User: What chemical problem does this site pose for a binder?

Expert: The target is GrlR, a negative regulator of type III secretion, here from Alphaproteobacteria. The site mixes aromatic and aliphatic side chains with glycine-rich strands and loops, so a binder must cover greasy surface while satisfying the polar backbone groups it buries. All structures and changes in binding discussed here are predictions, not measurements.

User: The binder is a nanobody, and both chains are numbered sequentially.

Target: MKSGLYRVHFQTPLGSGSGVVFASNGRLWGGDAGMYYVGTYSEEGNNLTADISIDRHTSNAGVTSVFGADQVTIKINGQVDGDNVKASGTSPQAPGITFSAVMSFISE

Starting nanobody: QVQLVETGGGSVQAGDSLTLSCAASERIPDDYVIGWYRQVPGKEREPVAALAPSSDYANYADSVEGRFTISRDNAKNTMYLRMSSLKPEDTAVYYCAAMKIGGFYLTPDYWGQGTQVTVSS

Folding the sequences together gives this model.
């Protein structure tokens, strides 16, 4: 996948949301208004796998993760198609959660 | 403007069950998650349970998993928290909330006034 900044749109069992991710050289960083994301990714052809940690970056009354926990890890499987990535993910900390994500390249 | 009103709180003994209700003054928007929080004096409100608006999916705090059940009745604009096997540690003011999902996070837009639950040993 191209190194750079991506917009991300998520679909979770609780609903949909958006964030941003910077991906470069097998590492990624990102976030949204409540959570930050850090992790690693690997590519085999157009197949993408990733391991991501998600945690709260700001303490606000009532703001909580969609996973029912503040610190979670996520395992991602996806497909790279040019400037786009389609992925799905699960989390050991929230076994009943399956989500999908679509990433679109913004900038280098 | 949605208004939420909790009822059903009270004092019970450890091991008892209690069901909380949350009536909404009007239909909650279809993309809102409903949930329950609780607060012990001197601490922040903590999440207890969340229920997706259009699915059977719910999540729970580890401390209540297997003992509490969140549900809703859309015809009555009412949400419920069924609490069983209550413990003294469950003593708190309980709040219902209607929440918007953003990214991997939920933000409460509407809160109820709270209802006290007290569990004696």
């Amino acid at each position: 996948m191209k190194s750079g900044l991506y917009r991300v749109h998520f679909q979770t069992p609780l609903g949909s949301g958006s964030g941003v991710v910077f991906a470069s050289n097998g590492r990624l960083w990102g976030g949204d208004a409540g959570m930050y994301y850090v992790g690693t990714y690997s590519e085999e052809g157009n197949n993408l796998t990733a391991d991501i940690s998600i945690d709260r970056h700001t303490s606000n009354a009532g703001v909580t993760s969609v996973f029912g926990a503040d610190q979670v890890t996520i395992k991602i499987n996806g497909q790279v198609d040019g400037d786009n990535v389609k992925a799905s993910g699960t989390s050991p900390q929230a076994p009943g959660i399956t989500f999908s994500a679509v990433m679109s390249f913004i900038s280098e | 403007q949605v208004q939420l009103v909790e009822t059903g709180g009270g004092s019970v003994q450890a091991g008892d069950s209690l069901t909380l209700s949350c009536a909404a003054s009007e239909r909650i928007p279809d993309d809102y998650v409903i949930g329950w929080y609780r607060q012990v004096p001197g601490k922040e409100r903590e999440p207890v349970a969340a229920l997706a608006p259009s699915s059977d999916y719910a999540n729970y705090a580890d401390s209540v998993e297997g003992r509490f059940t969140i549900s809703r009745d859309n015809a009555k604009n009412t949400m419920y928290l069924r609490m069983s096997s209550l413990k003294p540690e469950d003593t708190a003011v309980y709040y219902c909330a209607a929440m918007k999902i953003g990214g991997f996070y939920l933000t409460p837009d509407y809160w109820g006034q709270g209802t006290q639950v007290t569990v004696s040993s």

What happens when the binder's Gly102, in CDR3, goes to Arg?

Expert: Predicted binding is reduced. Gly102 makes a backbone hydrogen bond with target Ser18, whereas the arginine finds no lasting partner. Binder Phe104 also loses target Thr12, and binder Leu106 loses target Leu14, suggesting that the loop sits less snugly. The starting design remains the current lead.

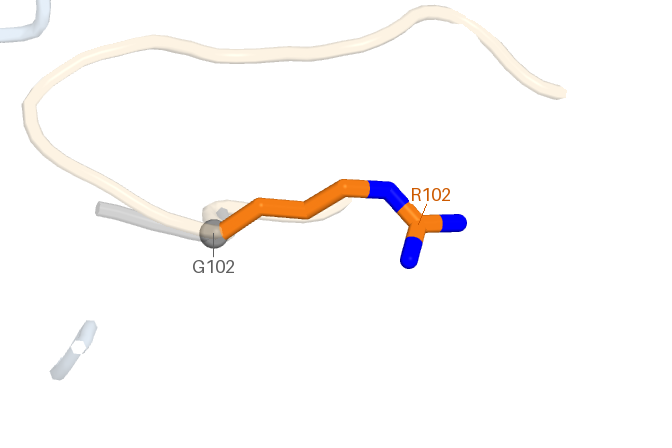
Gly102 to Arg, with the old side chain gray and the new one orange; target residues, blue in the close-ups, are too distant to appear here. In every panel, a dashed line is a polar contact in that particular model; the discussion ignores those that don't recur across predictions.

User: And Phe104 to Arg, in the same loop?

Expert: This is predicted to destabilize the complex severely. Phe104 fills a pocket lined by target Phe10, Tyr37, Ile54, Val66, Phe67, Ile74 and Phe99, while its backbone hydrogen-bonds to target Asp32 and Val66. With arginine, no reliable bound structure emerges, probably because burying a charge in such greasy surroundings is costly.

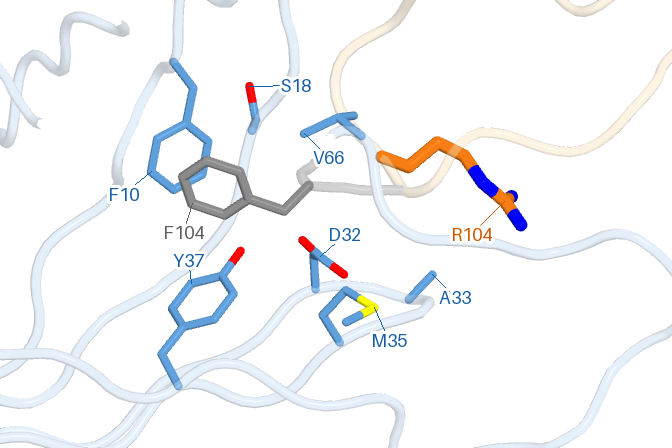
Phe104 to Arg, laid onto the earlier pose, near target Phe10, Asp32, Tyr37 and Val66.

User: What about Leu106 to Asn, also in CDR3?

Expert: The variant is far less likely to bind, by the model. Leu106 rests against target Leu14, Thr64 and Val66 and shares a backbone hydrogen bond with Thr64. The asparagine variant has no dependable placement; a polar amide is presumably a poor cover for this largely nonpolar patch.

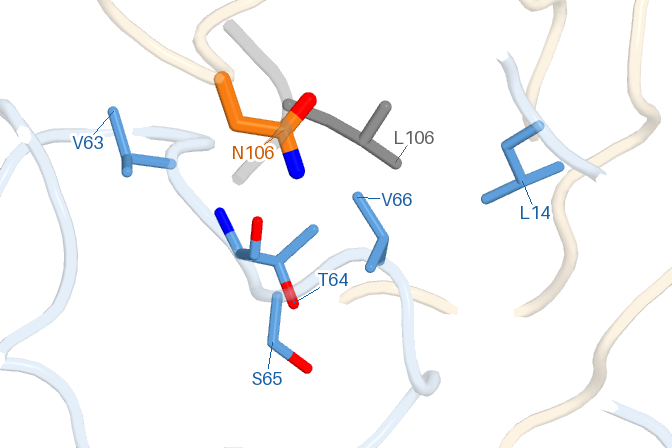
Leu106 to Asn, overlaid on the earlier pose, beside target Leu14, Thr64 and Val66.

User: How does Ile101 to Met fare in that loop?

Expert: It is predicted to strengthen binding. Methionine keeps isoleucine's contacts with target Leu14, Gly15, Ser16 and Val66 and extends to Phe10 and Thr12. Its longer, unbranched chain plausibly reaches further along the hydrophobic surface. Binder Pro53 gains target Leu14, although binder Phe104 and Leu106 give up packing on target Thr12 and Thr64, respectively. This variant becomes the current lead.

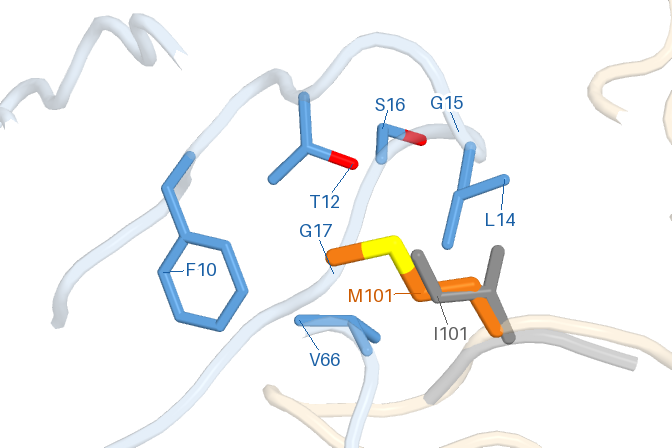
Ile101 to Met, with target Phe10, Thr12, Leu14 and Val66.

User: What does Tyr105 to Arg do in CDR3?

Expert: Predicted binding drops sharply. The tyrosine lies against target Asp32, Ala33, Gly34 and Val63. Arginine might seem a natural partner for the aspartate, yet the model cannot place this variant with confidence. A flat ring likely suits these small residues better than a flexible, charged chain.

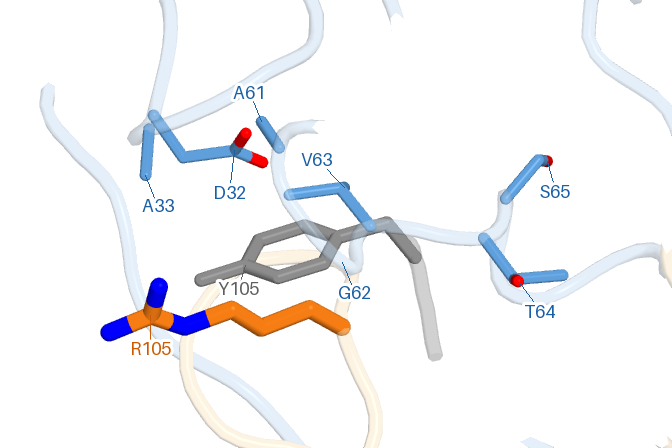
Tyr105 to Arg, near target Asp32, Ala33 and Val63.

User: And Phe104 to Pro?

Expert: It underperforms badly in silico. The ring's pocket contacts and the backbone bonds to target Asp32 and Val66 give way to an uncertain binding mode. Proline is nonpolar, but it is short and lacks a backbone NH, so it probably compromises both packing and hydrogen bonding.

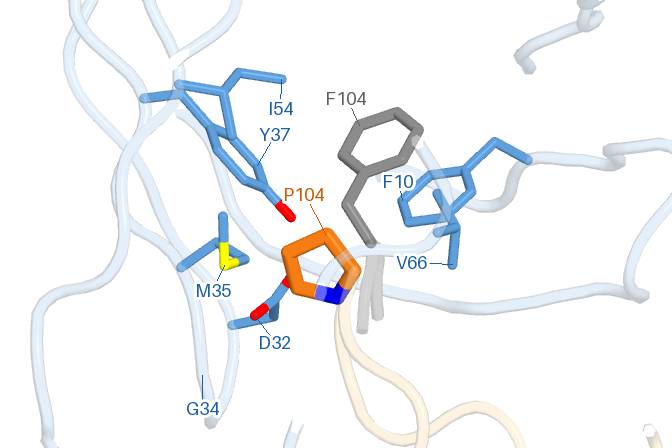
Phe104 to Pro, superimposed on the earlier pose, with target Phe10, Asp32, Tyr37 and Val66.

User: What about Pro108 to Tyr, late in CDR3?

Expert: The mutation is predicted to weaken binding. Proline touches target Gly62; tyrosine spreads across Ala61 to Thr64 and adds a backbone hydrogen bond with Gly62. However, binder framework residue Tyr37 loses its hydrogen bond and packing with Gly62, and binder Pro47 loses target Thr64. The new contacts seem to come at the framework's expense.

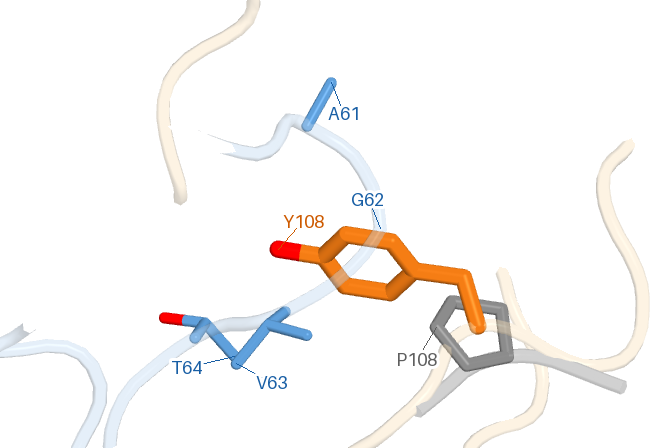
Pro108 to Tyr, alongside target Ala61, Gly62, Val63 and Thr64.

User: In CDR1, what comes of Val33 to Gln?

Expert: By the model, binding becomes much less likely. Both side chains touch target Leu14, and binder Asn59 and Leu106 even gain contacts, so the contacts alone don't explain the drop. A compact, nonpolar residue may simply fit beside that leucine better than a longer amide.

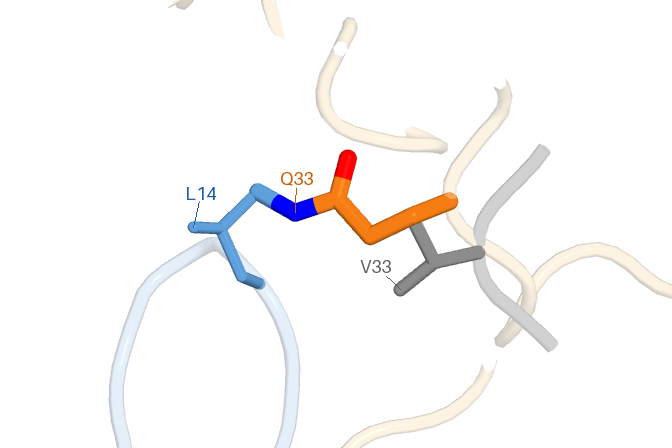
Val33 to Gln, next to target Leu14.

User: And Gly103 to Leu, in CDR3?

Expert: This is predicted to destabilize the complex. Glycine only grazes target Phe10, Gly17, Ser18, Asp32 and Val66. Leucine enters the pocket at target Phe10, Tyr37, Ile54, Ile74 and Phe99, and its backbone bonds to Asp32, while binder Phe104 reaches target Val72, Ser91 and Ala94. The loop appears to shift, and binder Tyr37 and Pro47 lose their hold on target Gly62 and Thr64.

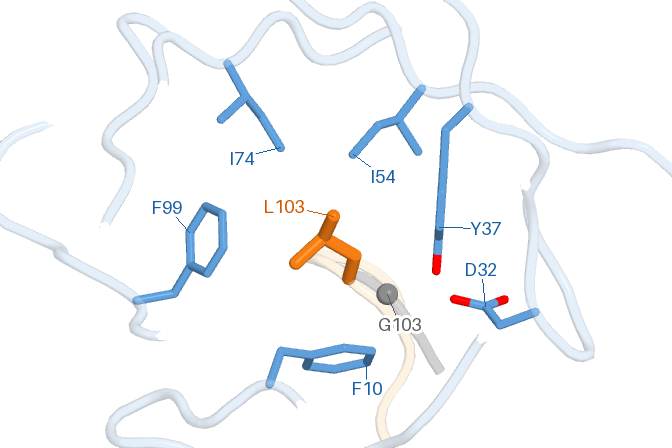
Gly103 to Leu, with the old binder laid onto the new pose, among target Phe10, Tyr37, Ile54 and Phe99.

User: What about Phe104 to Trp?

Expert: Predicted binding is essentially unchanged. Tryptophan keeps the pocket contacts and both backbone hydrogen bonds and adds target Thr12 and Met35, while binder Pro53 loses target Leu14. The pocket seems to accept either aromatic ring without rewarding the extra bulk. The current lead keeps phenylalanine.

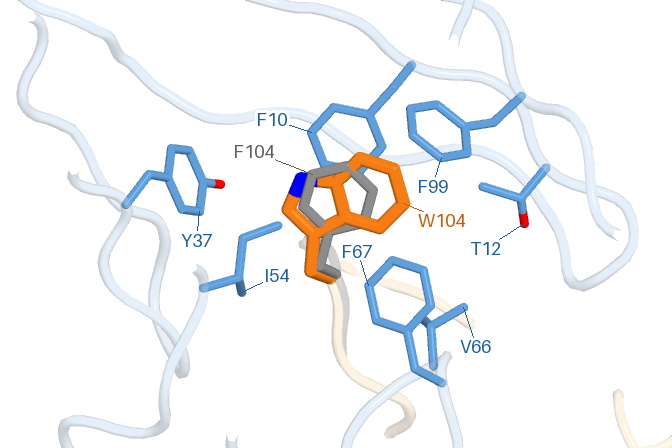
Phe104 to Trp, amid target Phe10, Thr12, Tyr37, Phe67 and Phe99.

User: And Gly103 to Asn?

Expert: The model predicts much weaker binding. Glycine's light contacts give way to no trustworthy arrangement on the target. Together with the leucine result, this suggests that the position has little room for a side chain, or needs glycine's backbone freedom.

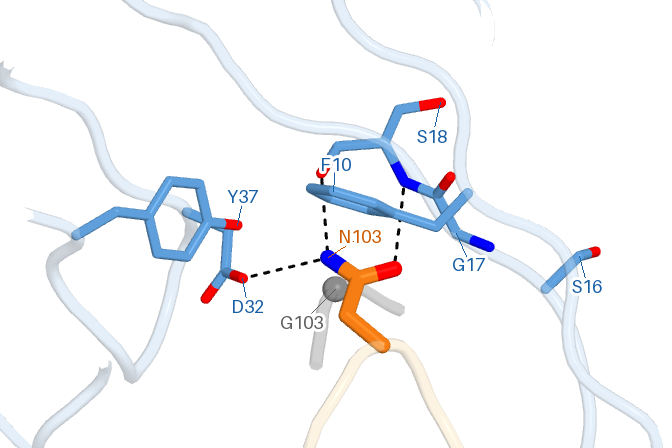
Gly103 to Asn, near target Phe10, Gly17, Ser18 and Asp32.

User: How about Asn59 to Leu, in CDR2?

Expert: It performs about the same in silico. Asparagine's hydrogen bond to the backbone of target Val66 is exchanged for packing against target Phe67, and binder Leu106 regains target Thr64. The polar and nonpolar contacts appear to be of similar value, and Asn59 stays.

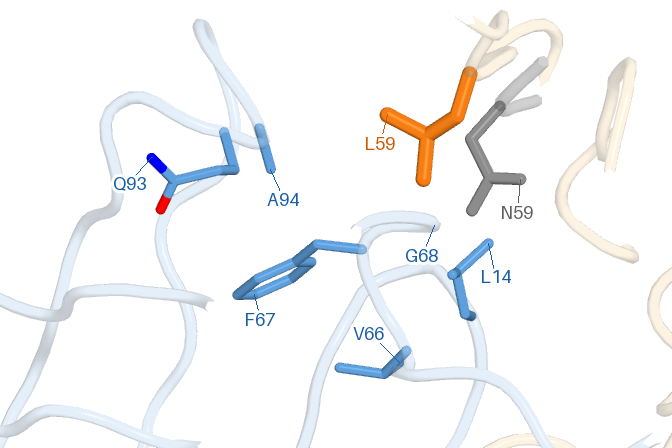
Asn59 to Leu, beside target Val66, Phe67 and Gly68.

User: What does Gly102 to Arg do in the current lead, which carries Met101?

Expert: Here predicted binding is improved. Arginine now retains the backbone hydrogen bond with target Ser18. Binder Leu106 gains packing on target Thr64 but loses Val66, and binder Pro47 loses Thr64. Met101 is the only sequence difference from the earlier attempt, so it may help the loop accommodate arginine, though the new side chain has no steady contact to explain the gain. This variant becomes the current lead.

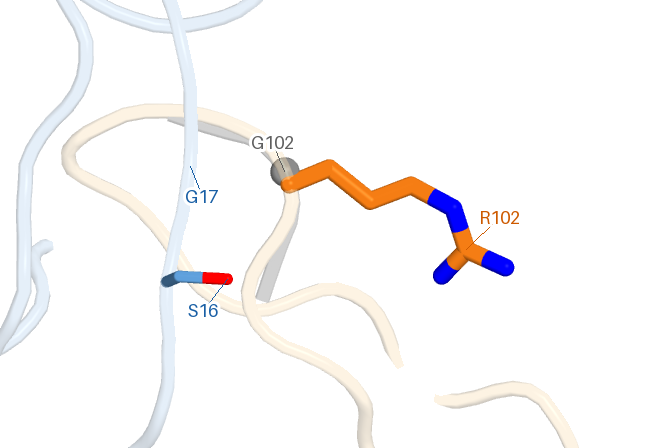
Gly102 to Arg, near target Ser16 and Gly17.

User: And Val33 to Trp?

Expert: The complex is predicted to be strongly destabilized. Tryptophan keeps valine's contact with target Leu14, hydrogen-bonds to its backbone and reaches target Val66. Meanwhile, binder Tyr37 switches from target Gly62 to Thr64, and binder Tyr57 loses target Pro13. The bulk may push the nanobody out of position; both replacements for valine are larger, which points to size as a constraint.

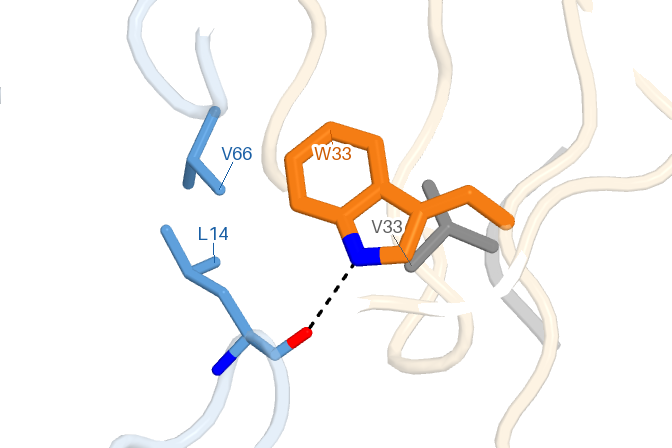
Val33 to Trp, with target Leu14 and Val66.

User: What about Gly103 to Lys?

Expert: It falls far behind the current lead in silico. Where glycine skims the target, lysine yields no convincing complex, despite the nearby target Asp32. This again fits a position that needs to stay small and flexible.

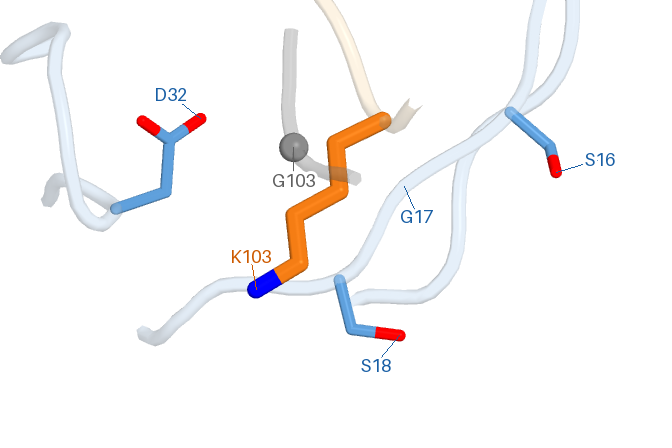
Gly103 to Lys, near target Ser16, Gly17, Ser18 and Asp32.

User: And Thr107 to Glu, in CDR3?

Expert: This is predicted to stabilize the complex. Both threonine and glutamate merely brush target Val63, so the contacts offer no explanation. An effect on loop shape or overall charge is possible, but speculative. The variant becomes the current lead.

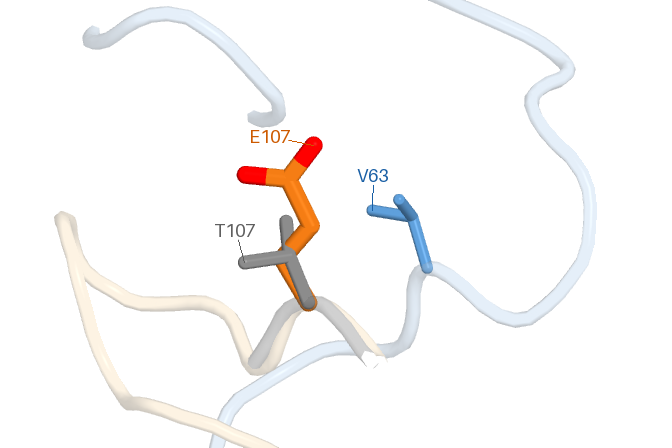
Thr107 to Glu, beside target Val63.

User: What happens with Leu106 to Thr?

Expert: Predicted binding is reduced. The backbone hydrogen bond with target Thr64 survives, and binder Tyr37, Phe104 and Glu107 gain contacts with target Thr64, Ile74 and Val63, respectively. Those changes don't account for the loss, but threonine, like asparagine, is smaller and more polar than leucine and may shield the nearby surface less well. Leu106 stays.

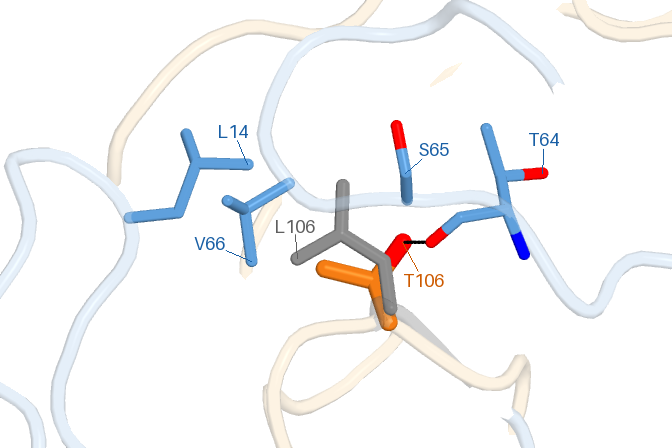
Leu106 to Thr, with target Leu14, Thr64, Ser65 and Val66.

User: Which design comes out best overall?

Expert: The one combining Ile101 to Met, Gly102 to Arg and Thr107 to Glu. It far outperforms the starting nanobody in silico, and its interface is modelled with confidence.

Final nanobody: QVQLVETGGGSVQAGDSLTLSCAASERIPDDYVIGWYRQVPGKEREPVAALAPSSDYANYADSVEGRFTISRDNAKNTMYLRMSSLKPEDTAVYYCAAMKMRGFYLEPDYWGQGTQVTVSS

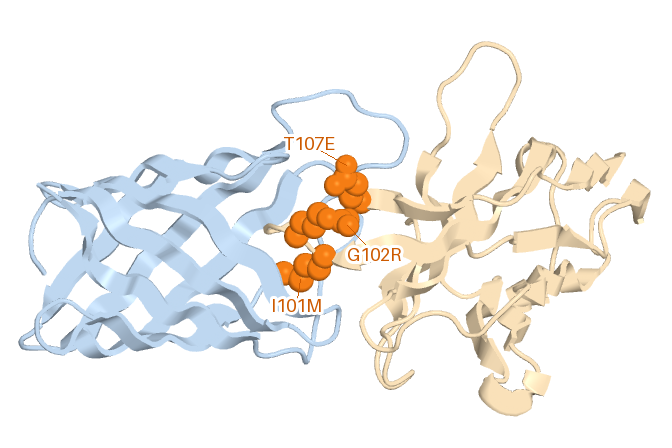
The final complex, with the target pale blue, the binder pale orange and the mutated side chains as orange spheres.

User: So what does this target want from a binder?

Expert: The predictions favor an interface carried by CDR3. Binder position 104 needs an aromatic ring, Phe or Trp, for the pocket around target Phe10, Ile54, Phe67 and Phe99, with a backbone free to bond to target Asp32 and Val66. Around it, they favor flexible, nonpolar Met101, an unobtrusive Gly103, the flat ring of Tyr105 and hydrophobic Leu106, plus backbone hydrogen bonds to target Ser18 and Thr64.

Outside that loop, they favor compact Val33 against target Leu14, which binder Ala52, Pro53 and Tyr57 also cover, and keeping binder Tyr37 and Pro108 on target Gly62. Position 59 accepts Asn or Leu. Charge is favored at the margins, as Glu107 and Arg102, though the arginine helps only in the design carrying Met101.

The model argues against arginine at 104 or 105, proline at 104, a side chain at 103, smaller polar residues at 106, and extra bulk at 33 or 108. Added contacts do not assure better predicted binding, especially when they displace existing ones.